Scientist: The target is YtrA, a helix-turn-helix transcriptional repressor from Actinomycetota. The site spans several helices and their adjoining loops, and the binder is a 116-residue nanobody.

Target sequence: MAELGDWVRVDPHAARPLFDQLRTQIIAGIRDGQLTPGTRLPTVRELAGQINLAVNTVARAYRELEAAGILETRGRFGTFVARSDPADSAMATAAHTYVSTAKALGVGKGQAMRYVEAAFG

Starting binder: QVQLQESGGGLVQAGGSLRLSCVASGRPISSYNNVWFRQAPGKERKFVAAIYGSRTNYAESVKGRFTISRDNAKNTVHLQMNSLKPEDTAVYYCHSYEFRLGEDYWGKGTQVTVSS

Predicted starting complex, target first:
Amino acid sequence: MAELGDWVRVDPHAARPLFDQLRTQIIAGIRDGQLTPGTRLPTVRELAGQINLAVNTVARAYRELEAAGILETRGRFGTFVARSDPADSAMATAAHTYVSTAKALGVGKGQAMRYVEAAFG
Amino acid sequence: QVQLQESGGGLVQAGGSLRLSCVASGRPISSYNNVWFRQAPGKERKFVAAIYGSRTNYAESVKGRFTISRDNAKNTVHLQMNSLKPEDTAVYYCHSYEFRLGEDYWGKGTQVTVSS
């Protein structure tokens, strides 16, 4: 997703600060389908270059979006559109715990899936 | 369509406590991401605390003093503010983001003033 410059537009003469304009447009891009969950965003420096904004302006927008759970930073892998449904996050955590238990007991994937099927009844 | 209304602000002595509430009308907001921001006069808006799912996050300057919580039955988000300092003086804004609709909402803010 190196092309936010194609649709992000900020106005330095508007009353709203530039970081807030950027934040709002990233939210709109997620809503409108330009950015899907799990999409990798440009780095702060890359995006600053694409849309000609100060690095600190872009960094602030990313920090606010991350604080709100809209973006997710994955260390050296970069910044991503968060998987947005809290239920999906809870189920992913539960699945990881289940798989860890299965591995600890020597249960293979096939048998692990059969236990899940049985639990649904 | 969704409206957020903050309350619980006021004047308090340093070291005191306040509890802010953000009541939502329209759609449930307490099931998704809810954030408190604050803005001091002449300063840019700053993150304070967030709650989403079972996770919370806090600005370093408020860790250990502020607690965010959510009452889903009342569609309300709370911010408990203890050990208040003059530096906490600001207008506090409630923010909500709904994943399914891709919409965010802001309250109008509530003033918190902490005197020496």

How should I read the results?

Colleague: Each effect comes from a model's rating of the interface, so structures and outcomes alike are computed, not measured. Numbering runs sequentially along each chain, without an antibody scheme.

Scientist: The first trial pairs F99N with D104Y in CDR3. Binder Phe99 rests on target Ser84, Asp85 and Pro86, while binder Asp104 forms a salt bridge with target Arg23 and touches Ile27. What happens?

Colleague: Predicted affinity falls sharply, and no reliable binding arrangement emerges. Losing either the ring or the negative charge could be responsible.

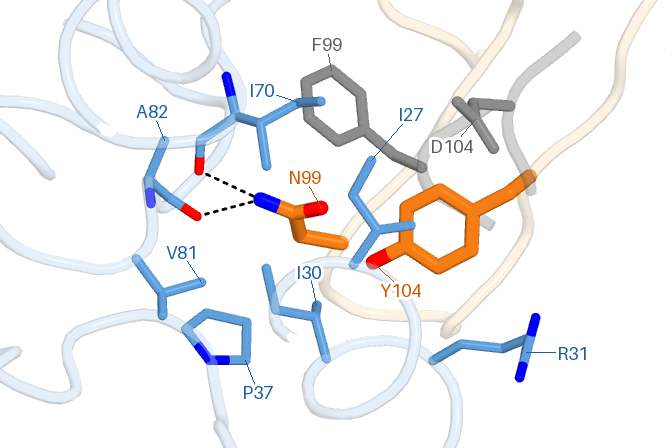
F99N and D104Y near target Ile27, Ile70 and Ala82, with old side chains gray, new ones orange and target residues blue. Only one of the repeated predictions is pictured each time, with dashes for its possible hydrogen bonds; the text goes by what most predictions agree on, which may be fewer bonds.

Scientist: What about S31A in CDR1 with Y52N in CDR2? Binder Ser31 grazes target Pro86, and binder Tyr52 lies against target Ala68 and Gly69.

Colleague: The pair is predicted to bind far more weakly than the start, with no dependable placement. Lost aromatic packing may matter, but the swaps aren't separated.

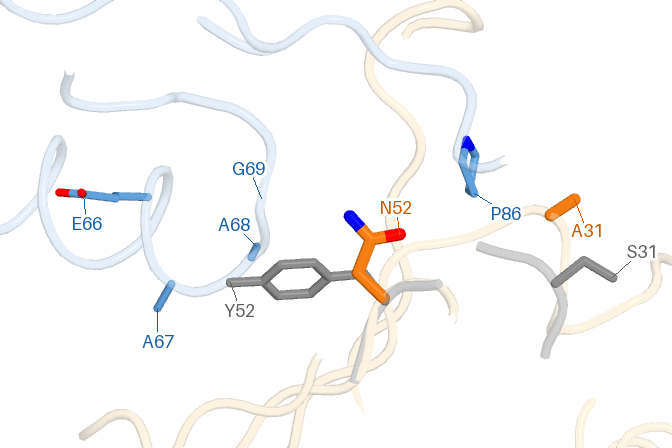
S31A and Y52N, overlaid on the earlier pose, with target Ala68, Gly69 and Pro86.

Scientist: And F99Y with E103R? Binder Phe99 covers the target's Ser84 to Pro86 stretch, while Glu103 in CDR3 has no lasting contact.

Colleague: Predicted affinity is about unchanged, so the start remains the best design so far. The tyrosine meets target Pro37, Ala82 and Arg83, hydrogen bonding to the Ala82 and Arg83 backbones, while the new arginine finds no steady partner. The new contacts may simply offset the old.

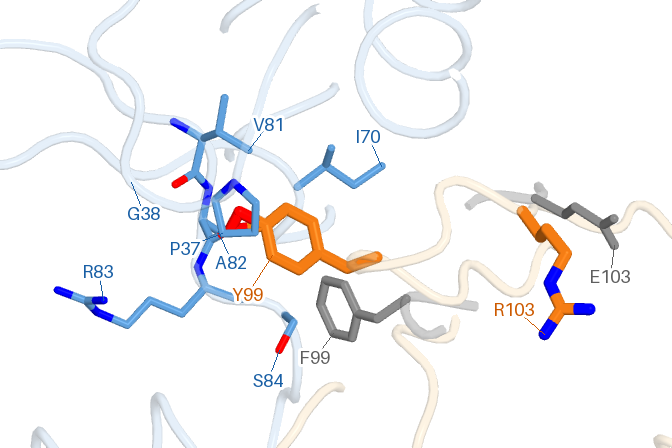
F99Y and E103R with target Pro37, Ala82 and Arg83.

Scientist: Gly53 in CDR2 only brushes target Pro86. What does G53Y do?

Colleague: It is predicted to bind much more weakly, and its position on the target becomes uncertain. Perhaps the ring has no room, or the loop needs glycine's backbone freedom.

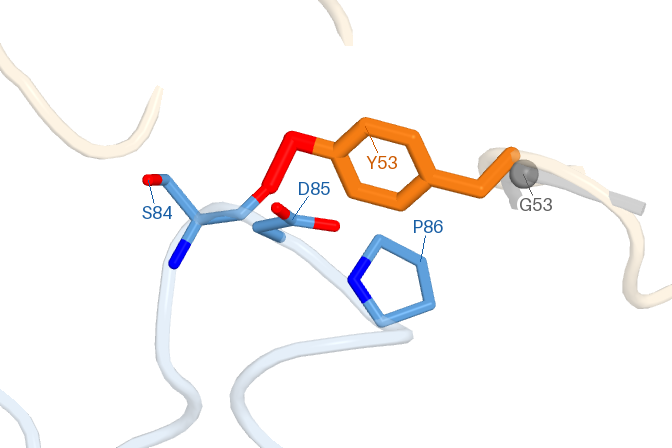
G53Y with target Ser84, Asp85 and Pro86.

Scientist: Gly102 in CDR3 lightly touches target Ile27 and Arg31. How does G102D fare?

Colleague: Predicted affinity falls steeply, leaving no trustworthy complex. Aspartate could in principle pair with that arginine, but adding a side chain may crowd or reshape the loop.

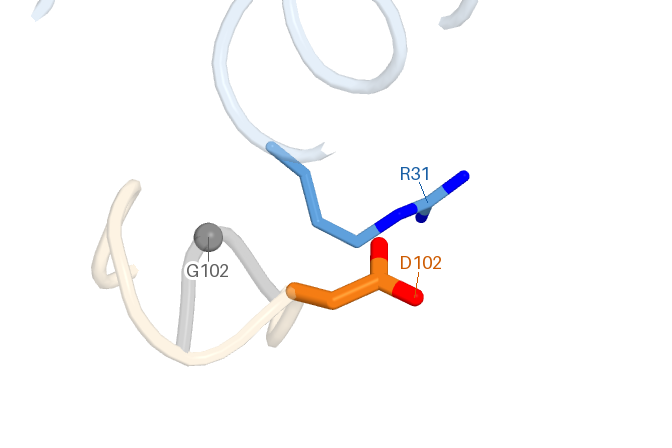
G102D, overlaid on the earlier pose, with target Arg31.

Scientist: Suppose Y52N comes with D104E. The binder's tyrosine lies on target Ala68 and Gly69, and its aspartate meets target Arg23 and Ile27.

Colleague: Predicted affinity rises, making this the best design so far, and both swaps carry forward. Binder Glu104 keeps the Arg23 salt bridge and Ile27 contact, while binder Asn52 just reaches target Ser84.

The framework shifts too. Binder Phe37 moves from target Glu64 to Ala67 and Ala68, and binder Glu44 gains a salt bridge with target Arg63. Binder Arg45 loses its salt bridge to target Asp20 and its backbone hydrogen bond with Arg60. The longer acid may let the nanobody settle differently, though neither swap can take sole credit.

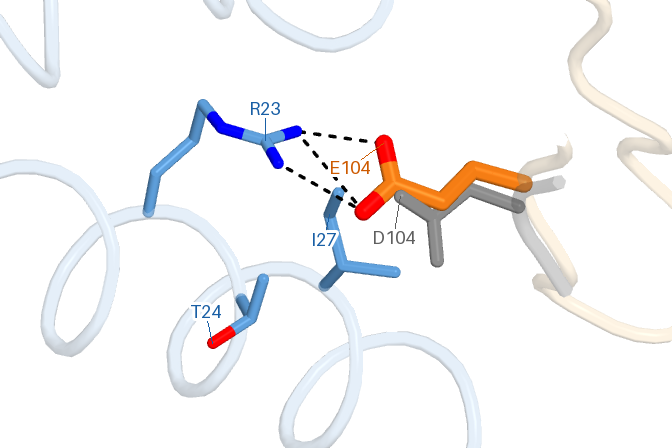
D104E with target Arg23, Thr24 and Ile27.

Scientist: On that design, what about Y97N with L101Y? In CDR3, Tyr97 sits against target Ile70, and binder Leu101 skims target Arg31.

Colleague: This is predicted to bind more weakly and isn't kept. The asparagine still touches Ile70 and hydrogen bonds to the target's Ala68 backbone, and the new tyrosine reaches target Ala92. Binder Phe99 trades target Ser84 for Ile30, Ile70 and Ala82, while binder Phe37 and Glu104 lose target Ala68 and Ile27, respectively. Apparently the gains don't repay the disturbed packing.

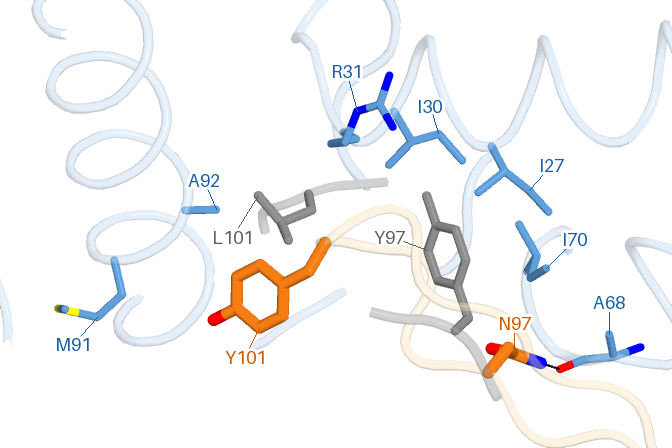
Y97N and L101Y with target Ala68, Ile70 and Ala92.

Scientist: Take N33E with L101I. Asn33 in CDR1 hydrogen bonds to the backbone of target Ala68, and binder Leu101 has only glancing contact with target Arg31.

Colleague: There is a large fall in predicted affinity, with no convincing placement. Charged glutamate cannot donate a hydrogen bond as asparagine can, which is a plausible cause, though the isoleucine may contribute.

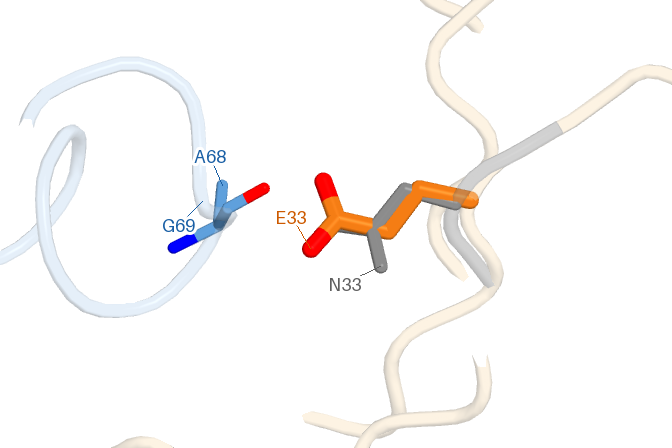
N33E, overlaid on the earlier pose, with target Ala68 and Gly69.

Scientist: What if N33L alone replaces that asparagine, with its bond to target Ala68?

Colleague: The design is predicted to bind far more weakly, and no clear arrangement emerges. Leucine is similar in size but nonpolar, which suggests that the amide's hydrogen bonding matters here.

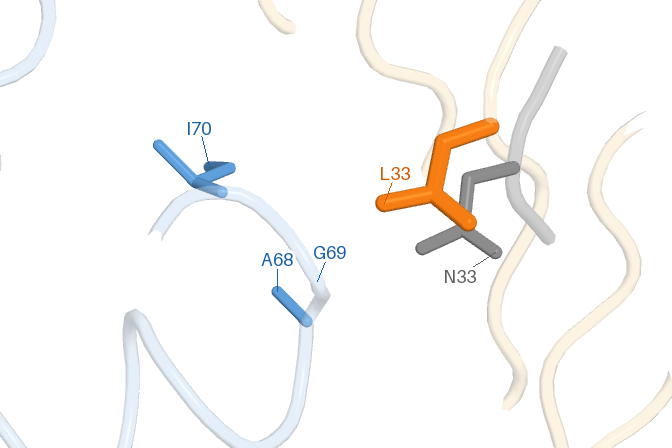
N33L with target Ala68, Gly69 and Ile70.

Scientist: How about L101D with E104F? The binder's leucine grazes target Arg31, and its glutamate pairs with target Arg23 while touching Ile27.

Colleague: Predicted affinity falls a long way, and the complex is uncertain. As with D104Y, a ring replaces the acid, so the lost salt bridge is a likely cause. Both trials include another swap, however.

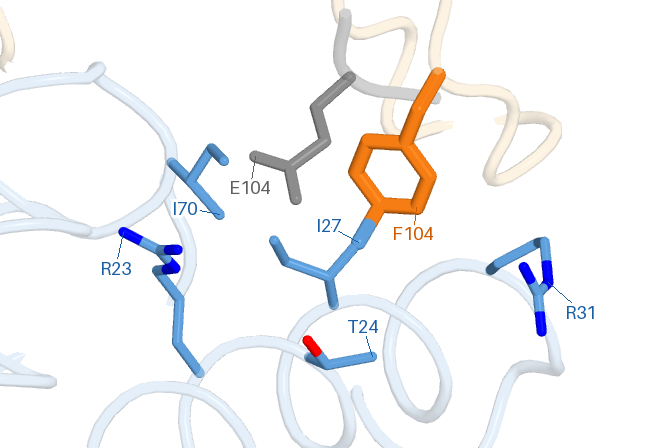
E104F with target Arg23 and Ile27.

Scientist: Now S31A with F99Y. In the best design so far, binder Ser31 has no steady contact, and binder Phe99 leans on target Ser84.

Colleague: This pair is predicted to bind more tightly, and both swaps are kept. Binder Ala31 brushes target Asp85 and Pro86. Binder Tyr99 hydrogen bonds to the target's Gly69 backbone and lies against Gly69, Ser84, Asp85 and Pro86. Binder Asn52 also gains a hydrogen bond to the target's Ser84 backbone.

The added hydroxyl may anchor the ring between the target's loops. Still, neither swap is isolated, and each appears earlier without benefit, so context seems to matter.

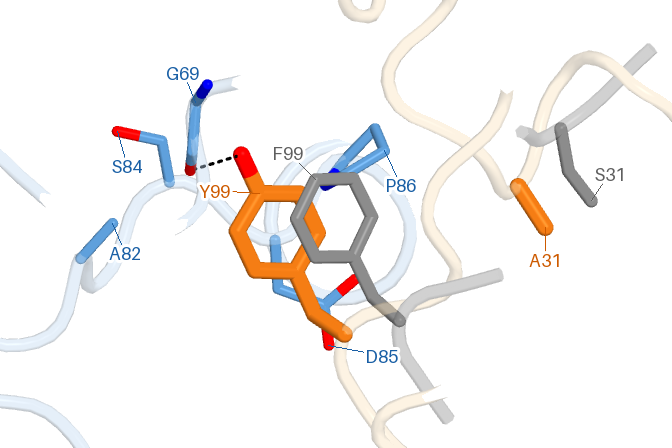
S31A and F99Y with target Gly69, Ser84, Asp85 and Pro86.

Scientist: Val35 in CDR1 sits against target Ala68. What does V35N do?

Colleague: Predicted affinity falls sharply. The asparagine still touches Ala68, but binder Phe37 loses target Ala67 and Ala68. Binder Glu44 switches its salt bridge from target Arg63 to Arg60, and binder Arg45 regains its backbone hydrogen bond with Arg60. A polar amide probably suits alanine's methyl group poorly, unsettling the neighboring framework.

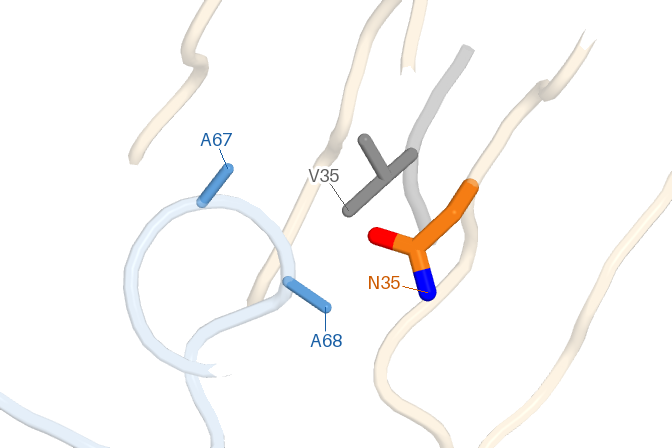
V35N with target Ala67 and Ala68.

Scientist: And E103R by itself? Binder Glu103 still has no regular partner.

Colleague: Predicted affinity rises, and the swap joins the best design so far. Binder Arg103 lies against target Arg31. Both are positive, but arginines can stack their flat ends, which may help here. That contact is absent in the earlier trial containing E103R, where predicted affinity holds level.

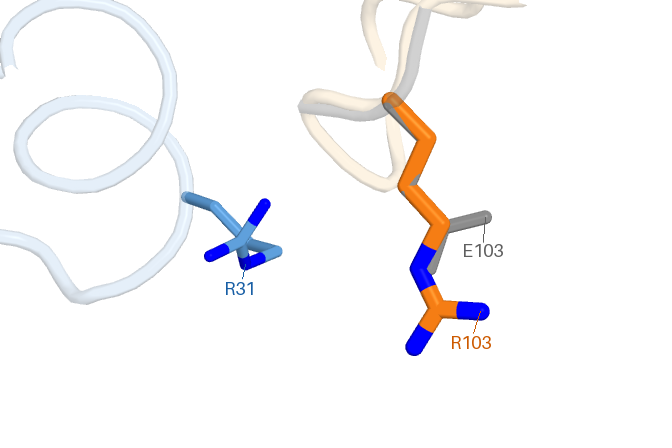
E103R with target Arg31.

Scientist: Consider N33L with Y99W. Binder Asn33 bonds to the target's Ala68 backbone, while binder Tyr99 bonds to the target's Gly69 backbone and covers Ser84 to Pro86.

Colleague: The variant is predicted to bind much more weakly and cannot be placed reliably. N33L is damaging alone in an earlier design, so this says little about tryptophan, although it lacks tyrosine's hydroxyl.

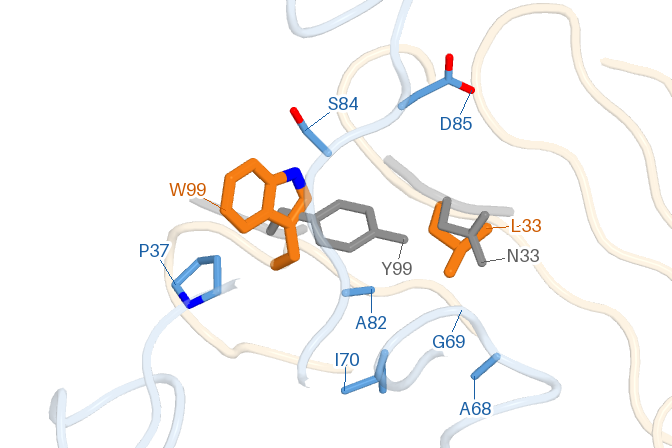
N33L and Y99W with target Ala68, Gly69 and Ser84.

Scientist: What about G102E, where the binder's glycine just reaches target Ile27 and Arg31?

Colleague: Predicted affinity falls heavily, with no dependable arrangement. Both acids fare badly here, so the loop may need glycine's small size or flexibility, or may not tolerate negative charge at this spot.

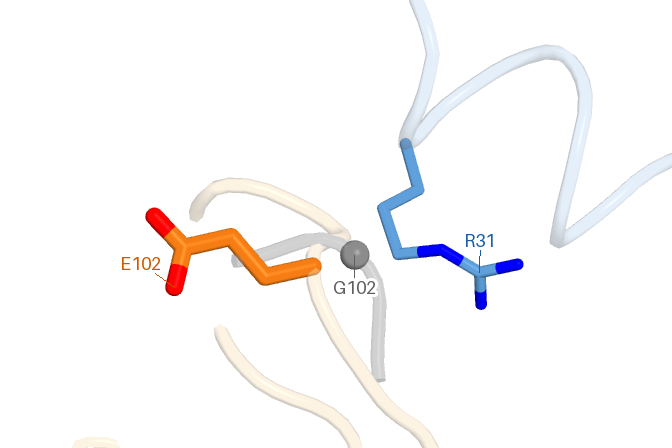
G102E, overlaid on the earlier pose, with target Arg31.

Scientist: Binder Leu101 makes only light contact with target Arg31. How does L101M fare?

Colleague: Predicted affinity stays about the same, and leucine is retained. Methionine touches Arg31 just as lightly, so these similar nonpolar side chains probably contribute alike.

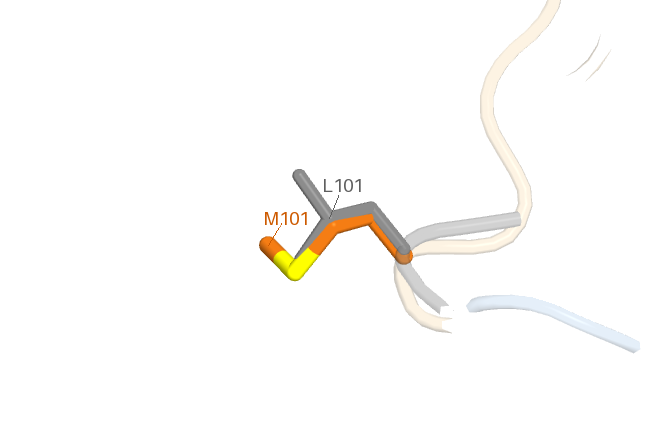
L101M, with no target residue close enough to be drawn.

Scientist: Arg100 in CDR3 forms a salt bridge with target Asp88. What happens with R100Y?

Colleague: It is predicted to bind far more weakly. The tyrosine rests on target Ala92 and His96 instead. Binder Asn52 loses its bond to target Ser84 and its contact with Pro86, and binder Tyr99 leaves target Asp85. The salt bridge may therefore steady this whole edge of the interface.

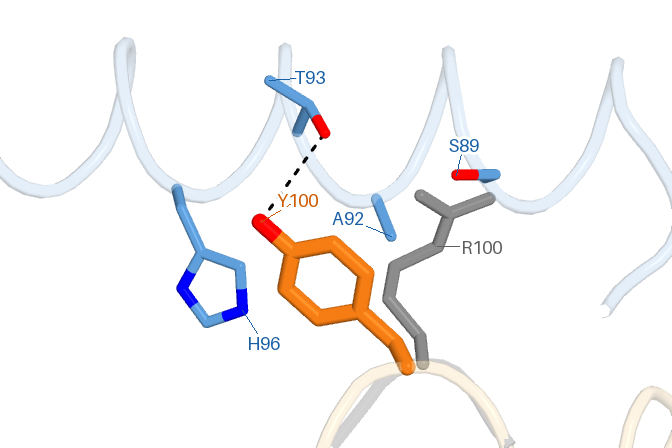
R100Y, with the old binder overlaid on the new pose, near target Ala92 and His96.

Scientist: And N33Q with V35W? The binder's Asn33 hydrogen bonds to the backbone of target Ala68, and its Val35 presses against the same alanine.

Colleague: Predicted affinity falls greatly, and no credible complex emerges. Both replacements are larger, so either might crowd a close fit around Ala68.

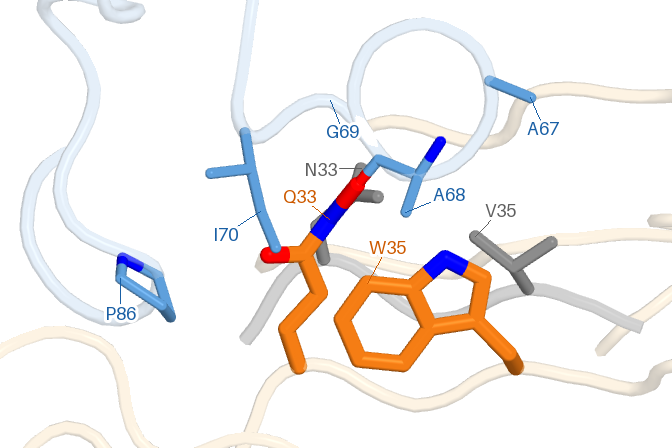
N33Q and V35W with target Ala67, Ala68 and Gly69.

Scientist: Binder Tyr97 lies against target Ile70. What does Y97H do?

Colleague: The design is predicted to bind much more weakly, with its placement uncertain. Histidine, like the asparagine tried here, is smaller and more polar, and probably covers the isoleucine less well.

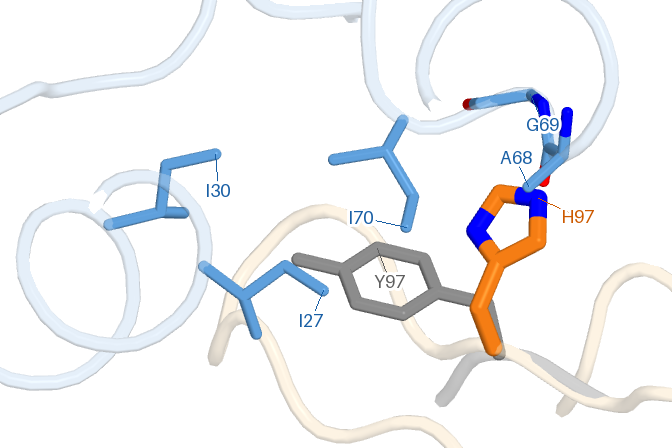
Y97H, overlaid on the earlier pose, with target Ile27, Ile30 and Ile70.

Scientist: Which design is best overall?

Colleague: The one carrying S31A, Y52N, F99Y, E103R and D104E. It is predicted to bind far more tightly than the start, with a confidently modelled interface.

Final binder: QVQLQESGGGLVQAGGSLRLSCVASGRPISAYNNVWFRQAPGKERKFVAAINGSRTNYAESVKGRFTISRDNAKNTVHLQMNSLKPEDTAVYYCHSYEYRLGREYWGKGTQVTVSS

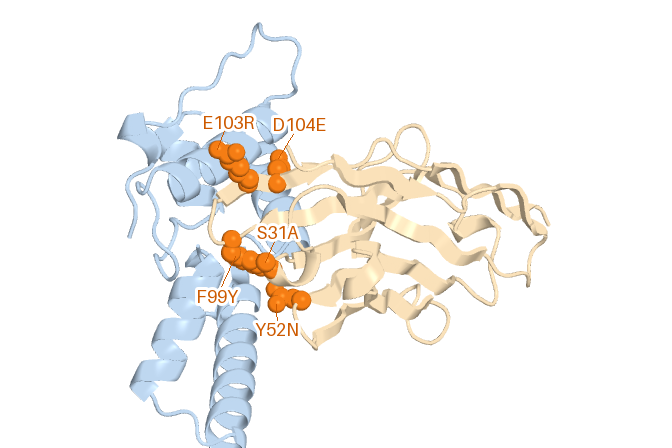
The whole final complex, with the target pale blue, the binder pale orange and side chains that differ from the start as orange spheres.

Scientist: So what does this target want from a binder?

Colleague: The predictions favor a close fit around target Ala67 to Ile70. The binder's Val35, Phe37 and Phe47 give the alanines nonpolar cover, its Tyr97 sets a large ring against Ile70, and its Asn33 and Tyr99 hydrogen bond to the target backbone. Nearby, binder Asn52 and Tyr99 engage the target's Ser84 to Pro86 stretch.

Around that core, they favor complementary charges: binder Glu104 with target Arg23, binder Arg100 with target Asp88, and the framework's Glu44 and Arg45 with target Arg63 and Glu64, though those framework positions are never varied. Binder Arg103 against target Arg31 is also favored, and binder position 101 accepts leucine or methionine.

In the binder, the predictions argue against replacing Asn33 or Arg100, putting a small polar side chain at 35 or 97, adding a bulky ring at Gly53, or placing an acid at Gly102. Giving up the acid at 104 also looks unfavorable, though that evidence comes only from paired swaps.